# Fitting a nanobody to a helical face of a DUF960 protein

The target, a DUF960 domain-containing protein from Lachnospiraceae: MKIQRYMTKGIQENLPIQLQFALWELQMNLRATEKDIDYLQVYRLSTIVKDSKTFQVIHHEAEKPKYSAVYCLEAEISVKDKIYIITDNYEDSLVETMLFASEY

The starting nanobody: QVQLVESGGGLVQAGGSLRLSCAASGATFSTYAMTWFRQAPGKEREFVAAVGPLGITTTYLPSVKGRFTISRDNAKNTVYLQMSSLKPEDTAVYYCGGADMEYYLDVDGIDYWGQGTQVTVSS

Predicted starting complex, target first:
Amino acid sequence: MKIQRYMTKGIQENLPIQLQFALWELQMNLRATEKDIDYLQVYRLSTIVKDSKTFQVIHHEAEKPKYSAVYCLEAEISVKDKIYIITDNYEDSLVETMLFASEY
Amino acid sequence: QVQLVESGGGLVQAGGSLRLSCAASGATFSTYAMTWFRQAPGKEREFVAAVGPLGITTTYLPSVKGRFTISRDNAKNTVYLQMSSLKPEDTAVYYCGGADMEYYLDVDGIDYWGQGTQVTVSS
Repeated sequence: MKIQRYMTKGIQENLPIQLQFALWELQMNLRATEKDIDYLQVYRLSTIVKDSKTFQVIHHEAEKPKYSAVYCLEAEISVKDKIYIITDNYEDSLVETMLFASEY
Repeated sequence: QVQLVESGGGLVQAGGSLRLSCAASGATFSTYAMTWFRQAPGKEREFVAAVGPLGITTTYLPSVKGRFTISRDNAKNTVYLQMSSLKPEDTAVYYCGGADMEYYLDVDGIDYWGQGTQVTVSS
């Protein structure tokens, strides 16, 4: 099965590239480890500060089948937003698109 | 092209610990998921553990989860497998592998293999 991956112009211009790479690693790992995944994968980005250090928190969630994971990364730049990766199925391929939930 | 060299294998008593290392040379180490597989005599290679290119995702064979820890140091182009609470059934040749992130669980999806390092766990 061939998988093609795209990002909206909004993601390309407004999401830090380190986070773009991190979300793709999470999505690719999901496909490598799970037999069946929801077409809509939700990545909720939040920030915490602990001991004067800033951390990027990523809540990765899906509904059908249910999936939930949390990742915490020390970060110089952190983002609060909601990101989708949406799968569109075609006869011989899949297309995954990363976008802000606000662009959906 | 990536060349992989494992080290750190040996003979250890049950309950003991070993740390395997896999040094990578050649092409871009940081773009691959790095894996450990193992093969006992007369058996197929089986997945043991993997770590993603950024080091934020890890995956383990259920029977080793909690006992083995995979990590990577991209500055040193090295992946490690810390093995503890070793059991006789862990006896095998351990192979380091590199693959695209989507294919690291499948032995046929591994693009690069090391030559292996023997781990023997005595009872």

The site centred on a helical stretch of the target, from Q18 to T33, bordered by strand residues R5, Y71 and L73. At the outset, binder residues P53, L54, I56 and T57 of CDR2 gathered around target E25. In CDR3, M101 lay against target E25, M28 and N29, E102 formed a salt bridge with target R5, and Y104 and L105 reached target A32 and T33.

Numbering is sequential along each chain and follows no antibody scheme. All structures and outcomes here were computed, and none was tested by experiment.

## Round 1: G55S

The CDR2 swap G55S came out ahead of the starting design in the prediction and became the current lead. Serine only grazed target E25, as glycine had, so the contacts did not explain the gain.

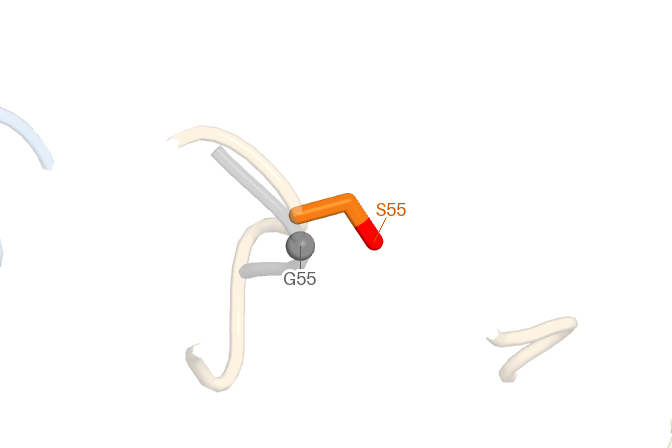
G55S, with the old side chain gray and the new one orange; target residues, blue in close-ups, are too distant to appear here. In every panel, a dashed line is a polar contact in that particular model; the text counts only contacts that most of the models share.

## Round 2: S55N + T59H + Y104S

With S55N + T59H + Y104S, predicted binding was improved, and all three swaps were kept. In CDR2, N55 stayed marginal, but H59 hydrogen-bonded to target N29 and rested against T33, both of which threonine had merely brushed. In CDR3, S104 gave up the tyrosine's hydrogen bond to target N29 and its packing on A32.

Elsewhere, binder P53 and Y103 settled onto target M28 and binder M101 gained a backbone hydrogen bond to target R5, while binder L54, M101 and E102 lost some packing. Histidine's longer reach may have helped, but no swap was isolated.

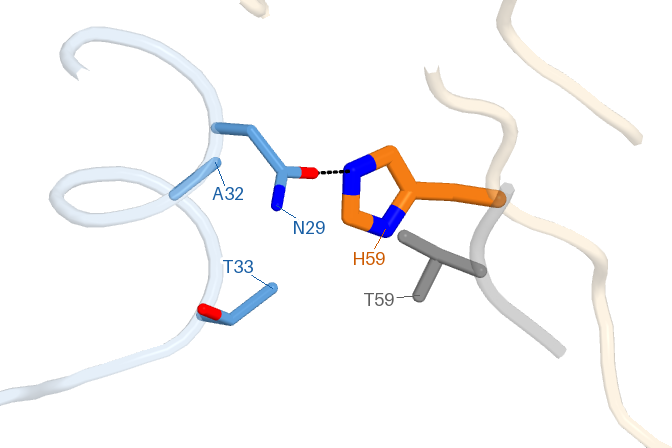
T59H beside target N29, A32 and T33.

## Round 3: G52N + I56V + L105Y

G52N + I56V + L105Y was far inferior to the current lead by the score. Binder I56 had packed among target A22, E25 and L73, while G52 and L105 had made only glancing contact. The variant could not be placed reliably, leaving the responsible swap unknown.

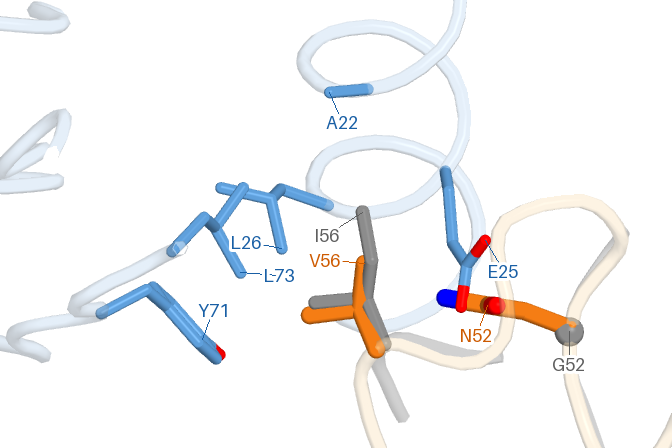
I56V and G52N laid onto the earlier pose, with target A22, E25, L26, Y71 and L73.

## Round 4: E102F

The modelled interface deteriorated sharply with the CDR3 swap E102F. In the current lead the glutamate only skimmed target M28, whereas phenylalanine packed against target I3. That new contact was evidently a poor trade, perhaps because a negative charge suited the neighbourhood of target R5 and R31.

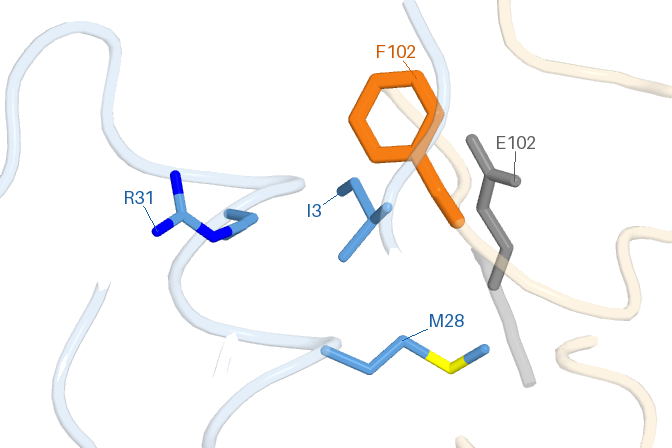
E102F with target I3, M28 and R31.

## Round 5: L105F

L105F, also in CDR3, was predicted to bind more tightly and was carried forward. Leucine had scarcely reached target A32, but phenylalanine packed against it, and T31 in the binder's CDR1 gained packing on target F21. A broad ring plausibly covered the alanine's small nonpolar surface better.

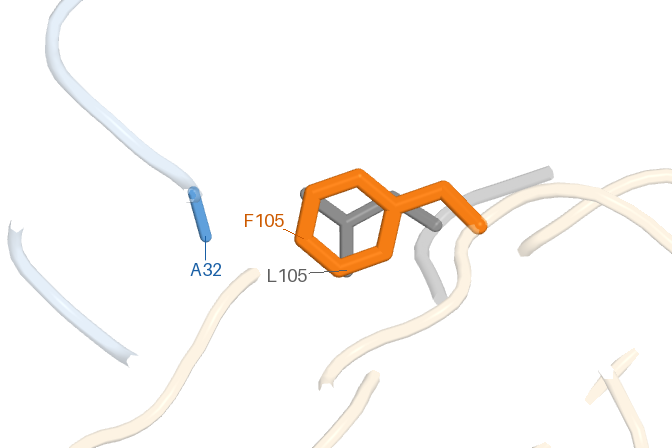
L105F next to target A32.

## Round 6: L54R + I56L + M101V

L54R + I56L + M101V came out far behind in the prediction. Binder L54 had lain on target F21 and A22, binder I56 had reached target Y71 and L73, and binder M101 had covered target W24 and M28. No dependable pose emerged. Adding charge and reshaping side chains on these largely nonpolar patches could each have contributed.

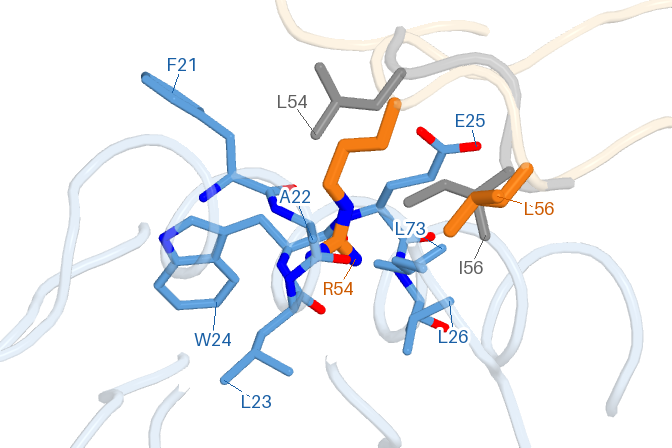
I56L and L54R superimposed on the earlier pose, near target F21, A22, E25 and L73.

## Round 7: T31V + I56V + Y103L

Predicted binding was greatly reduced by T31V + I56V + Y103L, which touched all three CDRs. Binder T31 had met target F21, and binder Y103 had spanned target M28, N29 and A32. Smaller residues at 56 and 103 may have left gaps, but the variant's placement was too uncertain to tell.

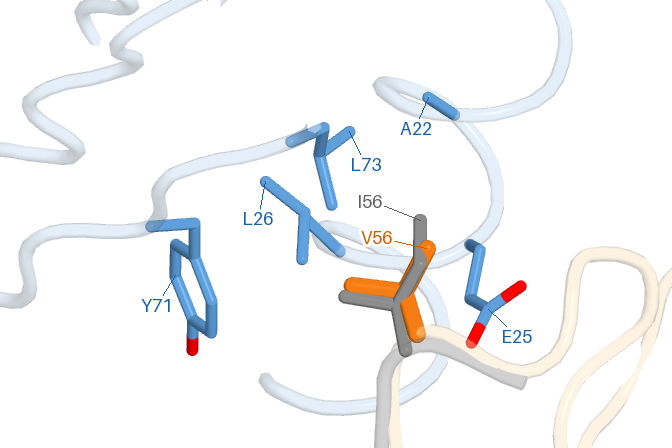
I56V among target A22, E25, L26, Y71 and L73.

## Round 8: I56L

On its own, I56L was predicted to bind more weakly than the current lead. Leucine kept the backbone hydrogen bond to target E25 and the packing on A22, E25 and L73, but lost Y71. Since the two side chains are isomers, the result suggested that this patch was sensitive to where the chain branched.

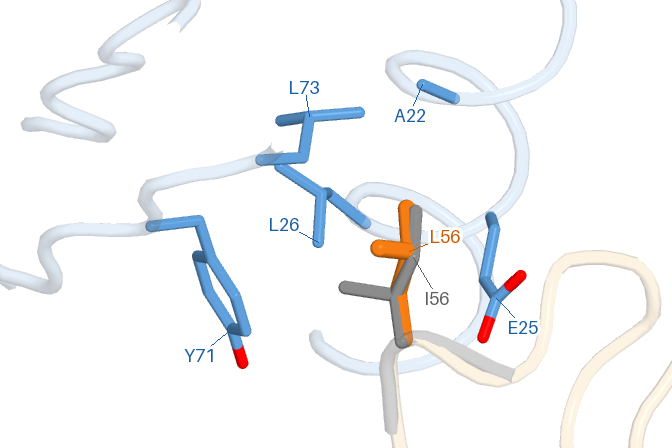
I56L with target A22, E25, L26, Y71 and L73.

## Round 9: E102G

E102G was inferior by the score. Position 102 still grazed target M28, but binder T31 lost its packing on target F21, as did binder M101 on target W24. Glycine may have loosened CDR3, although the lost charge, shared with E102F, was another possible cause.

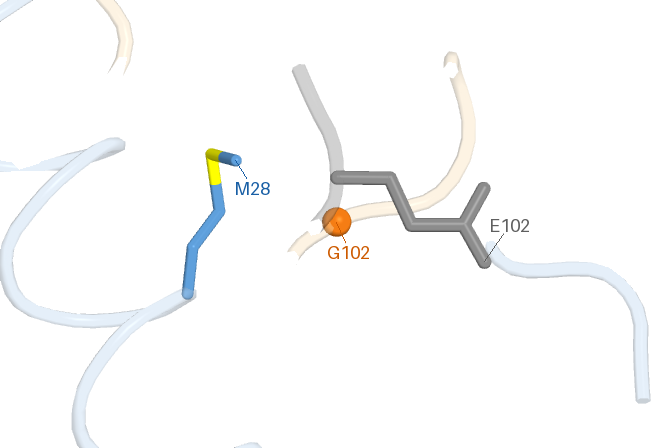
E102G beside target M28.

## Round 10: I56E

I56E left the design far behind in the prediction. Isoleucine had fitted against target A22, E25, Y71 and L73, whereas the glutamate variant found no convincing pose. A carboxylate was probably costly to bury there, especially beside the like charge of target E25.

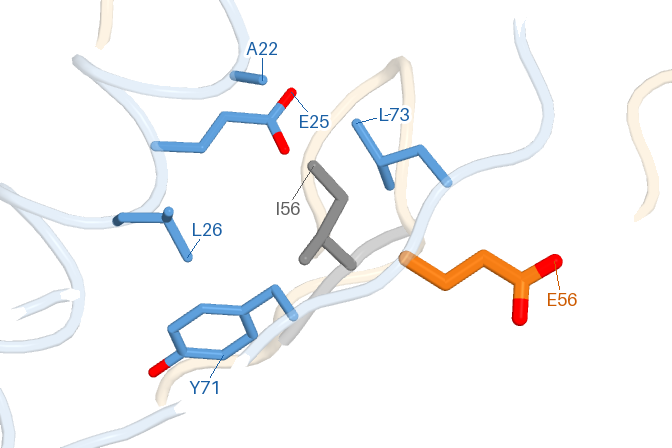
I56E amid target A22, E25, L26, Y71 and L73.

## Round 11: T31Y + P53H + E102M

Under T31Y + P53H + E102M, the modelled interface deteriorated severely. Binder T31 had rested on target F21, binder P53 on target E25 and M28, and binder E102 had brushed M28. No trustworthy pose remained. Bulkier rings, the loss of proline's rigidity or the missing charge might each have been responsible.

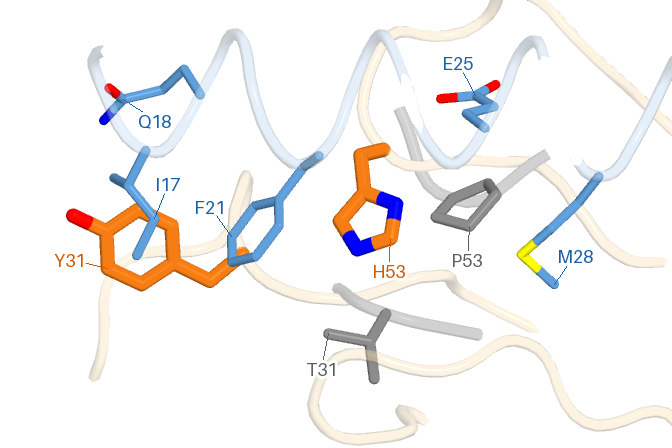
P53H and T31Y with target I17, Q18, F21, E25 and M28.

## Round 12: G52A

G52A added a single methyl group to CDR2, and predicted binding was greatly reduced. Alanine packed on target E25, which glycine had hardly touched, and binder L54 gained packing there too. However, binder T57 lost its side-chain hydrogen bond to E25, and binder T31 came off target F21. The methyl seemed to crowd the glutamate, trading a directional bond for less useful contact.

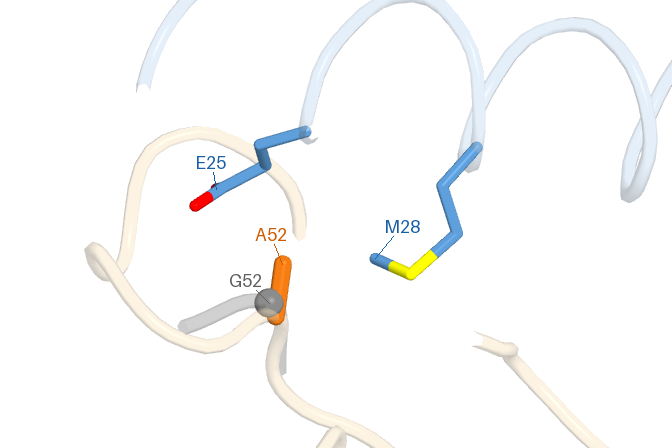
G52A beside target E25 and M28.

## Round 13: P53G + T57R + Y103W

P53G + T57R + Y103W proved far inferior by the score. The original residues had gripped the target helix between E25 and A32, but the variant adopted a different pose at the target's C-terminus. Binder G53 hydrogen-bonded backbone to backbone with target S102 and E103. Binder R57 and W103 packed on target Y104, with R57 also bonding to its backbone. These contacts apparently could not replace those on the helix.

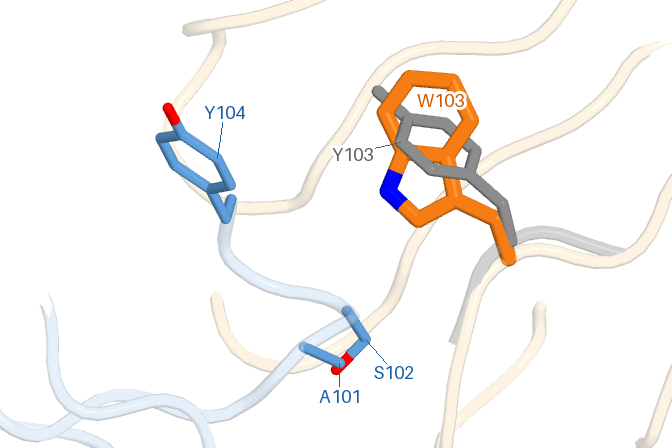
Y103W with target A101, S102 and Y104, the old binder laid onto the new pose.

## Round 14: G52T + P53K + T57H

G52T + P53K + T57H was predicted to bind much more weakly. All three CDR2 positions had bordered target E25, and each now carried a larger side chain. Overcrowding was a reasonable inference, though no reliable pose was available to support it.

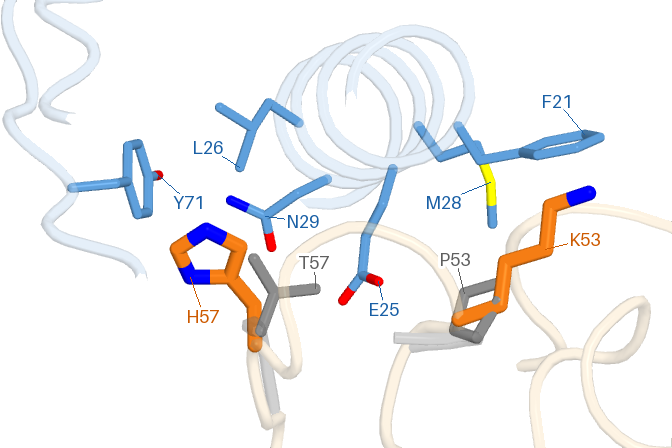
T57H and P53K overlaid on the earlier pose, near target F21, E25, M28 and N29.

## Round 15: T57N

T57N alone came out far behind the current lead in the prediction. Threonine had hydrogen-bonded to target E25 through both backbone and side chain while leaning on N29. With asparagine, the binder had no well-defined placement. Polarity alone appeared insufficient, and the exact position of the hydroxyl probably mattered.

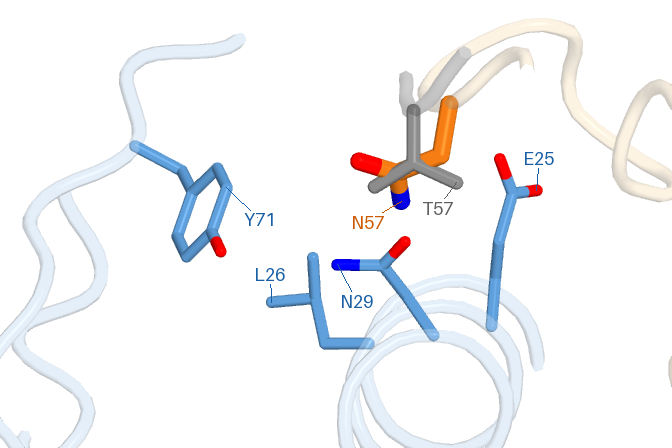
T57N with target E25, L26, N29 and Y71.

## Round 16: F105R

The modelled interface deteriorated greatly with F105R in CDR3. Phenylalanine had covered target A32, whereas arginine made no lasting contact and the pose shifted. A flexible, charged side chain was presumably a poor partner for that nonpolar spot.

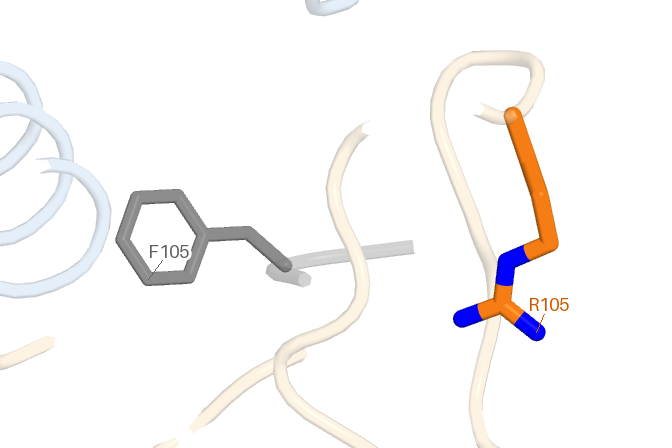
F105R with the old binder laid onto the new pose and no target residue near enough to draw.

## The final design and what the target favors

The best design was the lead from round 5, which carried G55N + T59H + Y104S + L105F relative to the start. It came out far ahead of the starting nanobody in the prediction, with a confidently modelled interface.

Its sequence: QVQLVESGGGLVQAGGSLRLSCAASGATFSTYAMTWFRQAPGKEREFVAAVGPLNITTHYLPSVKGRFTISRDNAKNTVYLQMSSLKPEDTAVYYCGGADMEYSFDVDGIDYWGQGTQVTVSS

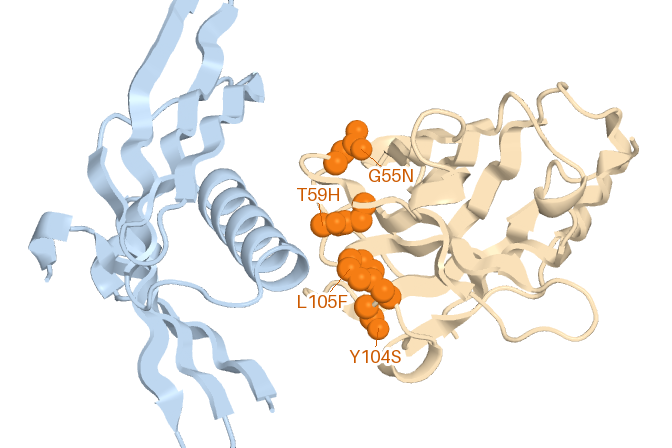
The final complex, with the target pale blue, the binder pale orange and the side chains that differ from the start as orange spheres.

The predictions favor a compact CDR2 wrapped around target E25, with glycine at 52, threonine at 57, and backbone hydrogen bonds from L54, I56 and T57. Position 56 does best with isoleucine, reaching target Y71 and L73, and position 105 with phenylalanine over target A32.

The favored design also sets binder T31 and L54 on target F21, binder P53, M101 and Y103 around target M28, and binder H59 in a hydrogen bond with target N29, although none of these positions was varied alone. Glutamate at binder 102 is preferred to phenylalanine or glycine despite its scant contact.

The predictions argue against added bulk at binder 52, charge at 56 or 105, and even seemingly mild replacements for I56 or T57.